The target is a bacterial mRNA interferase.

Target sequence: MKRGDIYLVDFEPSVGAEIKKQRPALIISCNEANKHLKTVMAIPFSSKVERVFPFEVFVKKNDSRLDYDSKLKIPQMRAVDKSRLKRYIGTLGNDILEQVEDAIKIHLAID

Starting nanobody binder, numbered sequentially along the chain: QVQLVESGGGLVQAGGSLRLSCAASGNKDFIIQSGWYRQTPGSQRELVATIFLSRYRRAGNTNYVDSVKGRFTISGDNAKNTVYLQMSSLKPEDTAVYYCNLFDISKKGRRIKDYWGQGTQVTVSS

Folding the sequences together gives this model.
């Protein structure tokens, strides 16, 4: 698994407003960490796009290989054990990864 | 603090064109993103197009839903604090109330606030 890959990820168990169930998610951790650690950082997708905040990223279905247009929910980014990664779905292009980087900066208030 | 006023809606025949405008006034820090959404009665508001306006590498980036790509163009005029939606090749299924959305962000990024206009009706007759 590499940075930019999309996997079906099992997020159970979860608490409160956290992402639940199995969901497509983007692997955003660097490849050196992905190589050596038991965890990766994953950002879940949501098909609920009635509002897209600046700290979220809209992704067309053709770019994600998902069934629907969706958004990446950066505020729900979390470390997950690699055993939670169930199925490879696809890989995002570098232009979208740059948008994710900007959204992370916005979310974390990094300028 | 910020008021958004949409204009440019109306009745048009299928195949026609309209240009929507969204003018922002009031006290704002940095407009980072704007967009157009549309809604029909009994349905949820849906995204039409977004534009990033300033501050990050995404400045100038636009996104469109597939149903309008190639027919609609979103653009901004920072000098006039106005965002436009140029609509062409209009279809009856484009009939909806169109809402302008704008995100204002503080200098340090600690406050993000969005504003919505009251909406402008677009009706496309066959």
């Amino acid at each position: 698994m590499k940075r930019g890959d999309i996997y079906l990820v099992d997020f159970e168990p979860s608490v409160g407003a956290e992402i639940k169930k199995q969901r497509p998610a983007l692997i955003i951790s660097c490849n050196e960490a992905n190589k050596h650690l038991k965890t990766v950082m994953a950002i879940p997708f949501s098909s609920k796009v009635e509002r897209v905040f600046p700290f979220e990223v809209f992704v067309k279905k053709n770019d994600s290989r998902l069934d629907y247009d969706s958004k990446l929910k950066i505020p729900q980014m979390r470390a997950v054990d690699k055993s939670r990664l169930k199925r490879y779905i696809g890989t995002l292009g570098n232009d979208i990864l740059e948008q994710v980087e900007d959204a992370i900066k916005i979310h974390l208030a990094i300028d | 603090q910020v008021q958004l006023v949409e204009s440019g809606g109306g009745l048009v025949q299928a195949g026609g064109s309209l240009r929507l405008s969204c003018a922002a006034s009031g006290n704002k820090d940095f407009i980072i993103q704007s967009g157009w959404y549309r809604q029909t009665p009994g349905s949820q508001r849906e995204l039409v197009a977004t534009i990033f306006l300033s501050r990050y590498r995404r400045a100038g980036n636009t996104n469109y839903v597939d149903s309008v790509k190639g027919r609609f163009t979103i653009s901004g005029d920072n000098a006039k604090n106005t965002v436009y939606l140029q609509m062409s090749s209009l279809k009856p299924e484009d009939t909806a109330v169109y809402y302008c959305n704008l995100f204002d962000i503080s200098k340090k990024g600690r406050r993000i606030k969005d504003y919505w206009g009251q909406g402008t009706q677009v009706t496309v007759s066959s």

All structures here are computed, and the effect of each change is inferred from them rather than measured.

## Variant 1: Tyr56 and Arg57

In the binder's CDR2 loop, Tyr56 and Arg57 both change to Leu. Tyr56 rests on Asp102 and Ile106 of a target helix, while Arg57 forms salt bridges with the target's Glu101 and Asp102. With these changes, the binder's predicted hold loosens. No reliable pose emerges. Losing a positive charge beside acidic residues may matter, but neither change is tested alone. The starting sequence remains the best design so far.

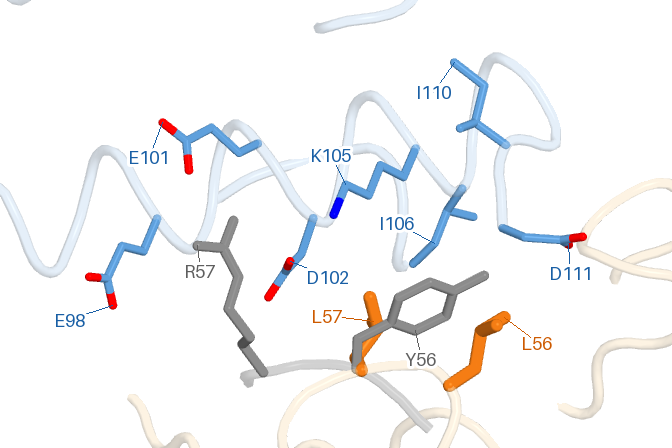
Tyr56 to Leu and Arg57 to Leu near the target's Glu101, Asp102 and Ile106, with old side chains gray, new ones orange and target residues blue. Here and below, any dashes link polar atoms that lie close in one sampled model; the discussion ignores those that don't recur across predictions.

## Variant 2: Phe103

Binder Phe103, in CDR3, changes to Arg. Its ring lies against Phe53 and Pro54 of a target loop. This variant is predicted to bind worse, and its placement becomes uncertain. A charged side chain is probably a poor partner for this nonpolar patch.

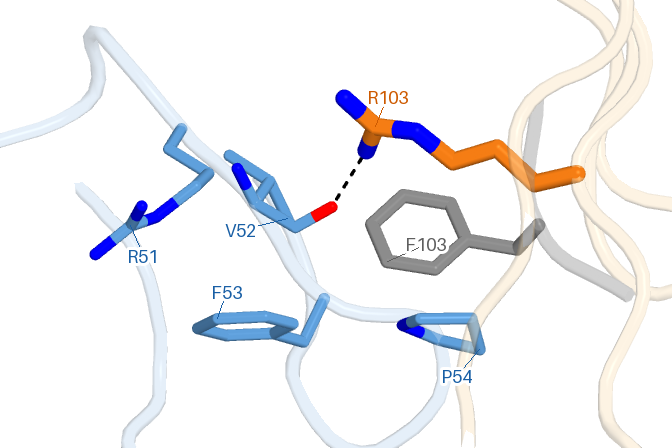
Phe103 to Arg beside the target's Phe53 and Pro54.

## Variant 3: Asp114

Binder Asp114, a CDR3 residue that forms a salt bridge with the target's Arg51, changes to Glu. The resulting complex is predicted to be tighter, and it becomes the best design so far. The salt bridge persists, and binder Leu47 gains a backbone hydrogen bond to the target's Glu50, although binder Ile112 leaves the target's Phe55. Glutamate's extra carbon may let the charges pair while the neighboring backbones settle together.

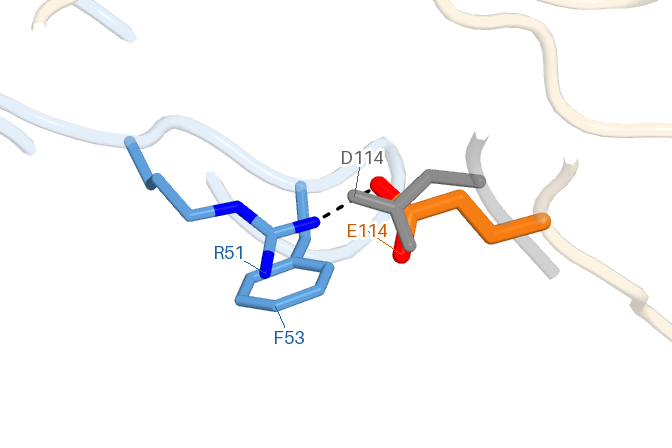
Asp114 to Glu with the target's Arg51 and Phe53.

## Variant 4: Phe52 and Ile112

The binder's Phe52 changes to Asn in CDR2, and its Ile112 to Leu in CDR3. Both currently touch the target's Pro54. With this pair, the modelled hold tightens, and both changes are carried forward. Asn52 has no lasting contact with the target, whereas Leu112 covers Pro54 and Phe55. Leucine's branching may fit this nonpolar surface better, but the credit cannot be divided between the changes.

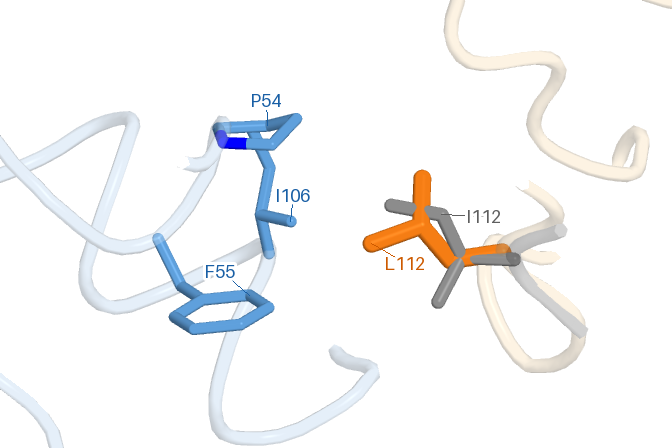
Ile112 to Leu with the target's Pro54, Phe55 and Ile106.

## Variant 5: Phe103 and Glu114

Binder Phe103 changes to Thr and Glu114 to Met. The former sits on the target's Phe53 and Pro54, and the latter pairs with its Arg51. This variant is predicted to bind far worse, with no dependable pose. Threonine covers less surface than a ring and methionine cannot form a salt bridge, so either could be responsible.

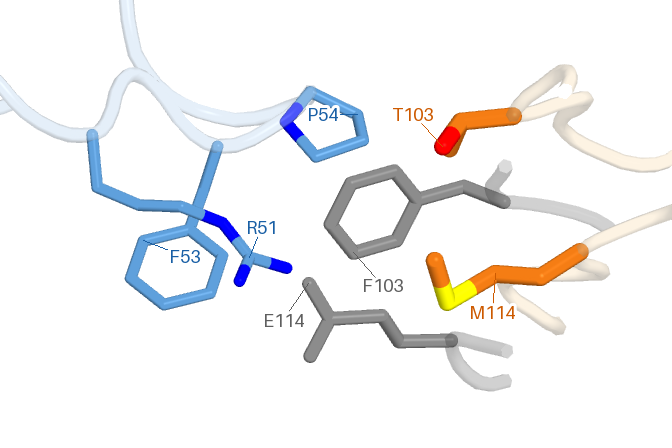
Phe103 to Thr and Glu114 to Met near the target's Arg51, Phe53 and Pro54.

## Variant 6: Ser54

Binder Ser54, in CDR2, has no consistent target contact and changes to Arg. The complex is expected to be looser than with the best design so far. Arg54 only grazes the target's Asp102 and Ile106, while binder Tyr56 loses contact with both. The long side chain may crowd its neighbor off the helix.

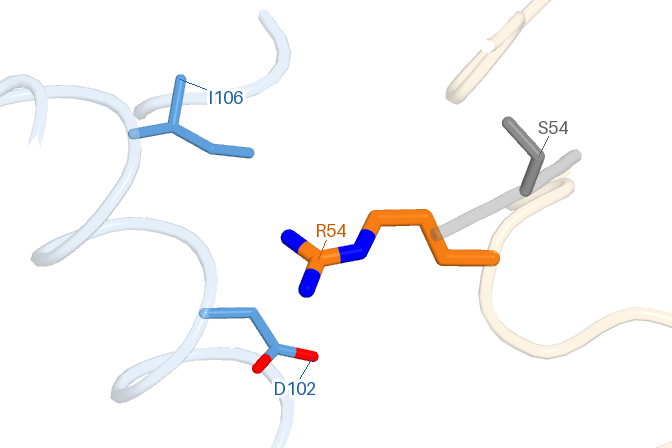
Ser54 to Arg near the target's Asp102 and Ile106.

## Variant 7: Arg111

Binder Arg111 changes to Thr at a CDR3 position that makes no regular contact with the target. The predicted hold loosens greatly. Thr111 also stays clear of the target, so the contacts do not explain the loss.

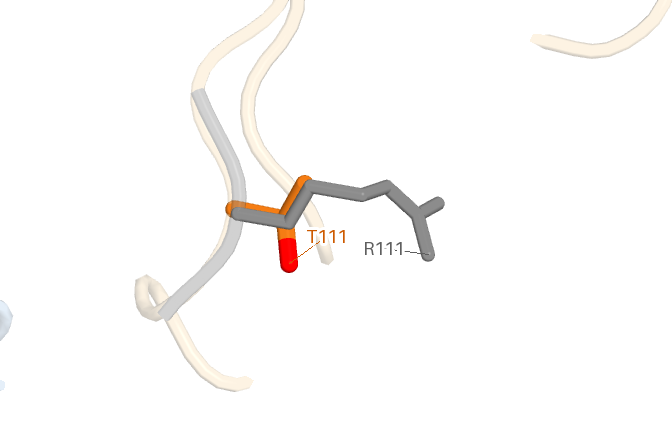
Arg111 to Thr, with no target residue close enough to draw.

## Variant 8: Arg110

Binder Arg110, in CDR3, brushes the target's Ala109 and changes to Tyr. This variant is computed to bind much worse. Tyr110 sits more fully against Ala109, but binder Arg57 loses a hydrogen bond to the backbone of the target's Glu98. The added contact may not repay the loss of positive charge near the target's acidic end.

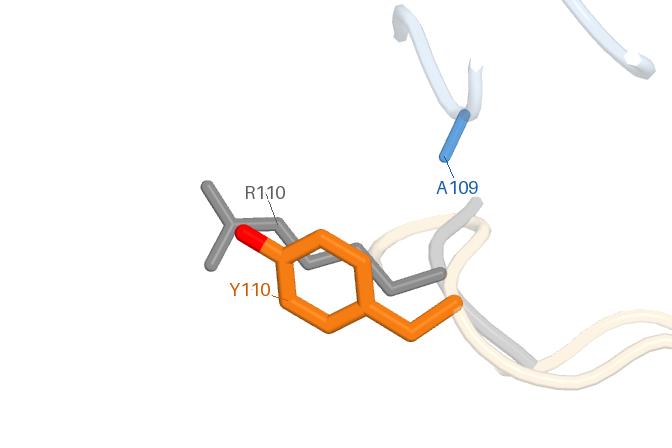
Arg110 to Tyr beside the target's Ala109.

## Variant 9: Leu53

Binder Leu53, a CDR2 residue without a persistent target contact, changes to Tyr. The modelled complex is tighter, making this the best design so far. Tyr53 does not engage the target either, but its neighbors rearrange. Binder Ser54 gains a hydrogen bond to the target's Asp102, and binder Arg55 gains one to the backbone of the target's Ile110, while some contacts of binder Tyr56 and Arg57 disappear. The benefit is probably indirect, through the shape of the loop.

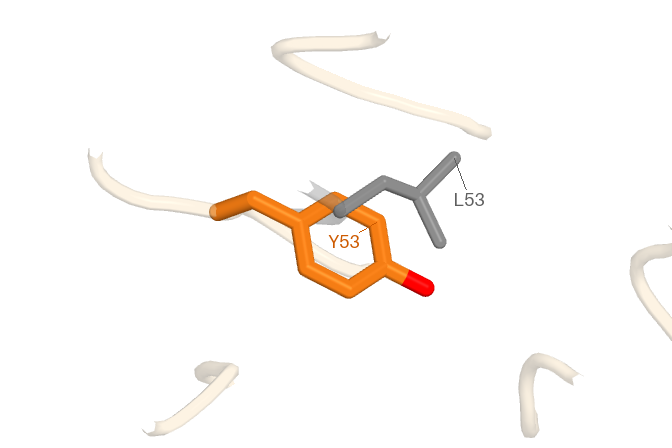
Leu53 to Tyr, with no target residue near enough to show.

## Variant 10: Ser54

The change of binder Ser54 to Arg returns, now with the serine hydrogen-bonded to the target's Asp102. The predicted hold loosens. Arg54 forms a salt bridge with Asp102, but binder Tyr56 loses that residue and binder Arg55 loses its bond to the target's Ile110. A favorable charge pair apparently cannot offset the disturbance from a bulkier side chain.

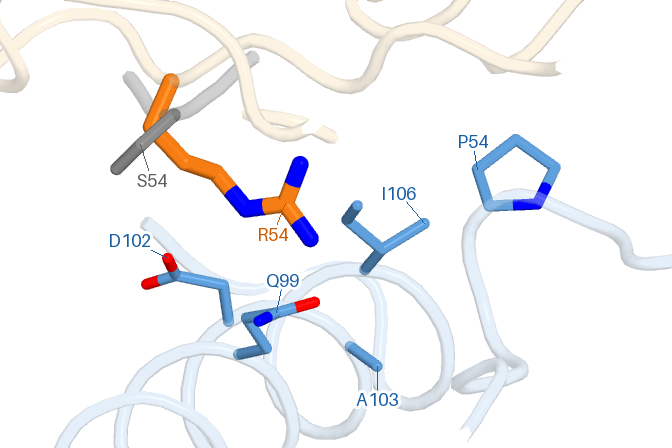
Ser54 to Arg with the target's Gln99, Asp102 and Ile106.

## Variant 11: Lys108

Binder Lys108, in CDR3, changes to Phe. The lysine lightly touches the target's last residues, Ala109, Ile110 and Asp111. This variant is predicted to bind far worse. Phe108 skims the same residues, while binder Arg55 and Tyr56 lose contacts. The lysine's charge may help near the acidic Asp111, even without a steady salt bridge.

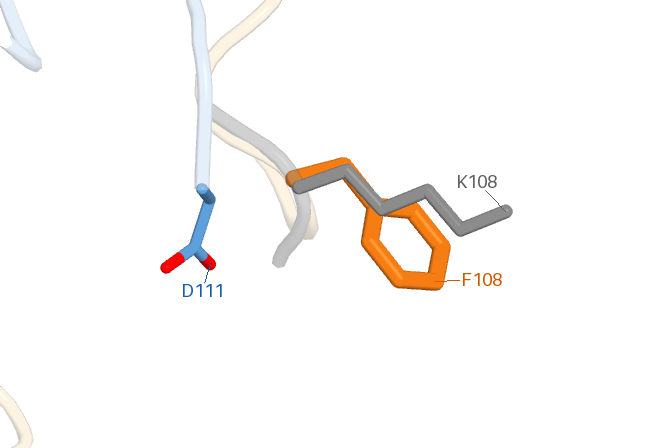
Lys108 to Phe near the target's Asp111.

## Variant 12: Ser54

Binder Ser54 changes to Asp, replacing the hydroxyl that bonds to the target's Asp102. The complex is expected to be much looser. Asp54 places a negative charge beside Asp102, and binder Arg57 loses its salt bridge to that residue. Repulsion is the likely cause, suggesting that charge matters here as well as size.

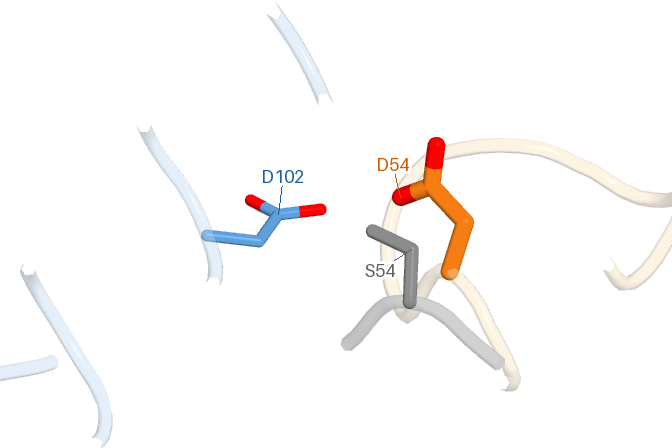
Ser54 to Asp beside the target's Asp102.

## Variant 13: Arg57 and Glu114

Binder Arg57 changes to Asn and Glu114 to Tyr. Arg57 forms salt bridges with the target's Glu98 and Asp102, and Glu114 with its Arg51. With these changes, the computed hold loosens sharply, and the binder has no well-defined position. Both replacements are neutral, so lost charge pairing is plausible, though the share of each is unknown.

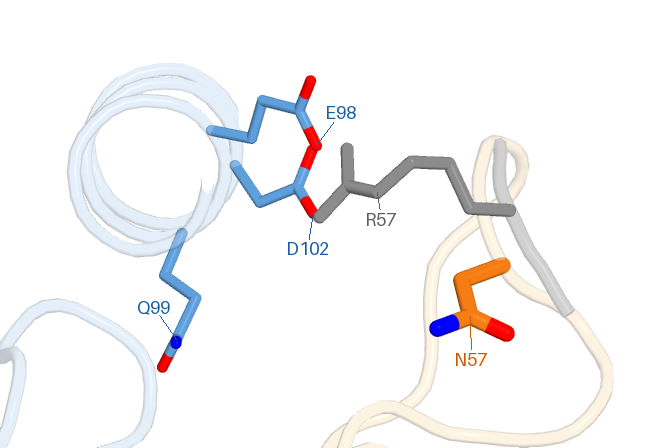
Arg57 to Asn near the target's Glu98, Gln99 and Asp102.

## Variant 14: Ile105

Binder Ile105, in CDR3, leans on the target's Ile106 and changes to Val. This variant is predicted to bind much worse. Val105 no longer keeps contact with the target, and binder Arg55 and Tyr56 also lose contacts. Valine is just one carbon smaller, but that carbon seems necessary to reach the helix.

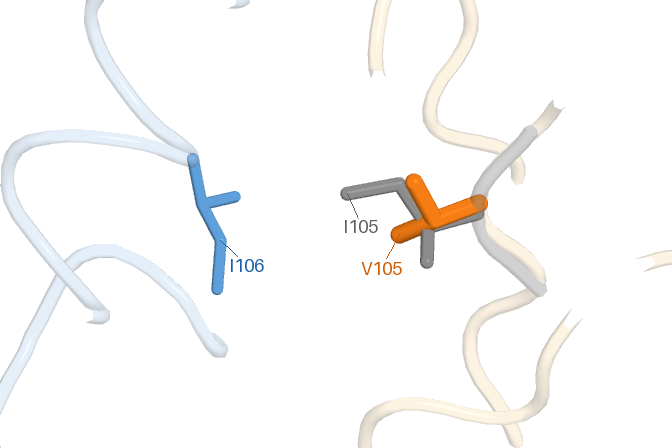
Ile105 to Val with the target's Ile106.

## Variant 15: Tyr56 and Phe103

Binder Tyr56 changes to Trp and Phe103 to Leu. Tyr56 lies against the target's Asp102, Lys105 and Asp111, and Phe103 against its Phe53 and Pro54. The complex is predicted to be far looser, and no trustworthy pose results. Tryptophan may be too bulky, or leucine may lack the flat face that the nonpolar patch needs.

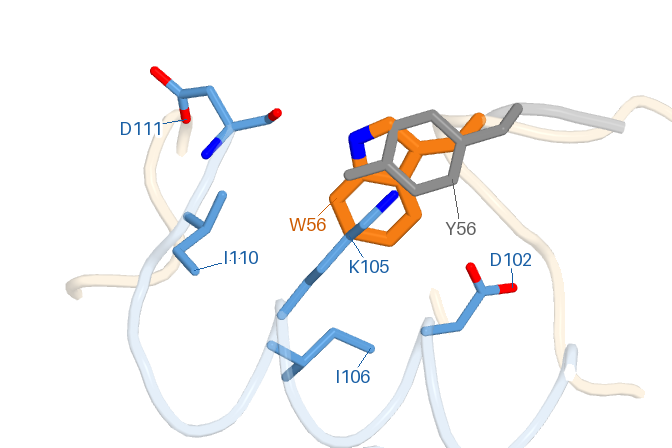
Tyr56 to Trp near the target's Asp102, Lys105 and Asp111.

## Variant 16: Lys107

Binder Lys107, in CDR3, makes only glancing contact with the target's Asp111 and changes to Leu. The predicted hold is essentially unchanged, and the change is not kept. Leu107 is just as marginal a contact, so this position seems not to need its charge.

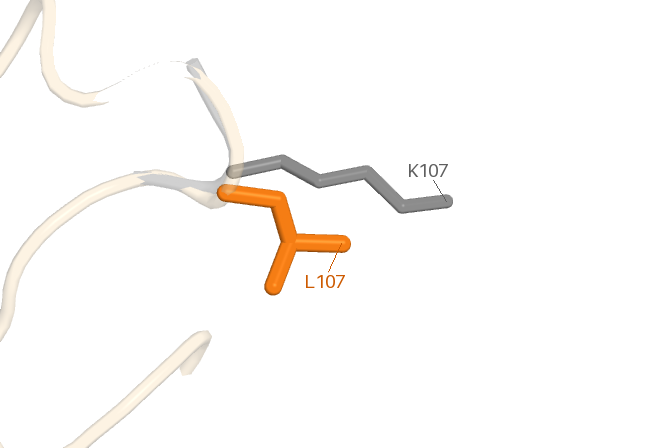
Lys107 to Leu, with no target residue within drawing range.

## Variant 17: Gly109

Binder Gly109, in CDR3, just reaches the target's Ala109 and Ile110 and changes to Asp. This variant is expected to bind worse. Asp109 makes no stable contact. Binder Arg110 gains a salt bridge with the target's Asp111, but binder Tyr56 leaves the target's Asp102. The loop may need glycine's flexibility, or may tolerate an added negative charge poorly.

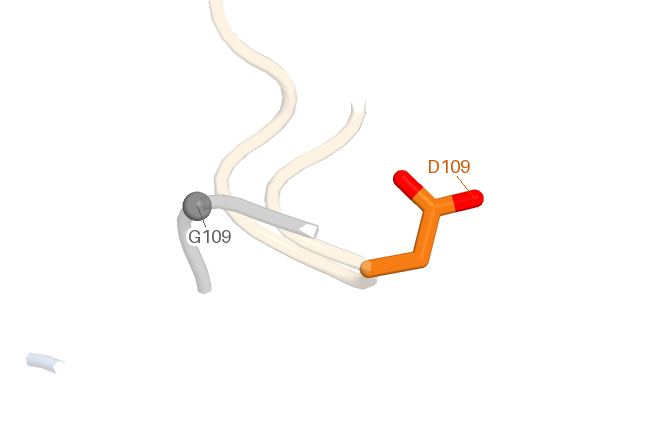
Gly109 to Asp, with the old binder laid onto the new pose and no target residue close enough to draw.

## Variant 18: Ser54 and Leu112

Binder Ser54 changes to Leu and Leu112 to Pro. Ser54 bonds to the target's Asp102, while Leu112 nestles against its Pro54, Phe55 and Ile106. The complex is computed to be much looser, and its arrangement is uncertain. Leucine has no hydroxyl to offer, and proline shortens the side chain and constrains the backbone. Either could account for the result.

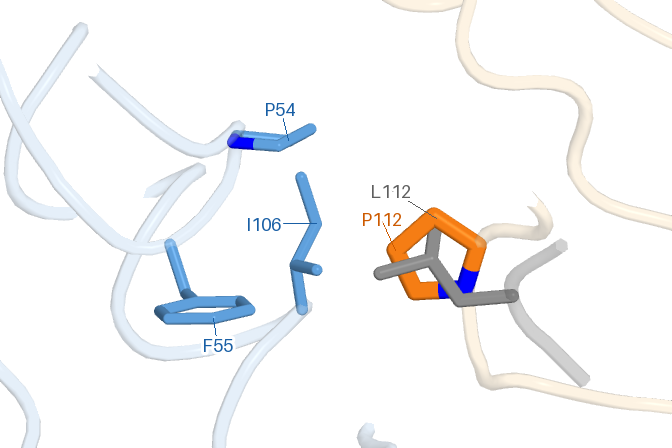
Leu112 to Pro with the target's Pro54, Phe55 and Ile106.

## Variant 19: Leu112

Binder Leu112, set against the target's Pro54, Phe55 and Ile106, changes to Met. The predicted hold loosens greatly. Met112 touches the same residues, but binder Arg55 loses its bond to the target's Ile110, and binder Tyr56 leaves the target's Asp102. A flexible, unbranched chain may fit less snugly, so being nonpolar is apparently not enough.

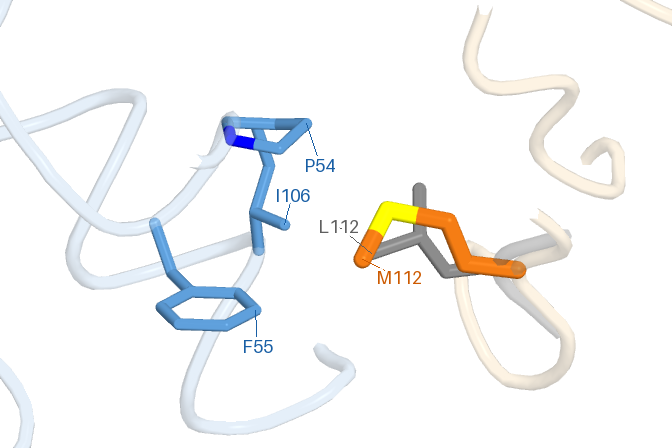
Leu112 to Met with the target's Pro54, Phe55 and Ile106.

## The best design and what the target wants

The best design overall is variant 9, carrying Phe52 to Asn, Leu53 to Tyr, Ile112 to Leu and Asp114 to Glu. It is predicted to bind far better than the starting design, with a confidently modelled interface.

Final sequence: QVQLVESGGGLVQAGGSLRLSCAASGNKDFIIQSGWYRQTPGSQRELVATINYSRYRRAGNTNYVDSVKGRFTISGDNAKNTVYLQMSSLKPEDTAVYYCNLFDISKKGRRLKEYWGQGTQVTVSS

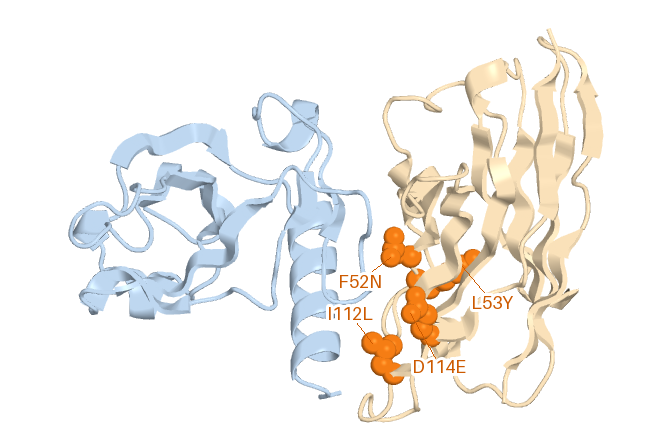
The final complex, with the target pale blue, the binder pale orange and side chains that differ from the start as orange spheres.

The predictions favor closely fitted nonpolar side chains over the target's Phe53, Pro54, Phe55 and Ile106. The binder supplies Phe103, Ile105 and Leu112, supported by Ile32 in CDR1. Shape appears to matter, since even Val105 and Met112 are predicted to weaken binding greatly.

Around this patch, they favor complementary polar groups. The target's Arg51 suits an acid at binder position 114, with Glu preferred to Asp. The acidic helix face at Glu98 and Asp102 suits the binder's Arg57 and a small hydrogen-bond donor at position 54, with Tyr56 alongside. The evidence for binder positions 56 and 57 comes only from paired changes.

The predictions argue against bulk or negative charge at binder position 54, Arg at 103, and Asp at 109. They also favor keeping the binder's Lys108, Arg110 and Arg111, although these make little or no direct contact. As binder Tyr53 also suggests, residues that shape a loop deserve as much care as those touching the target.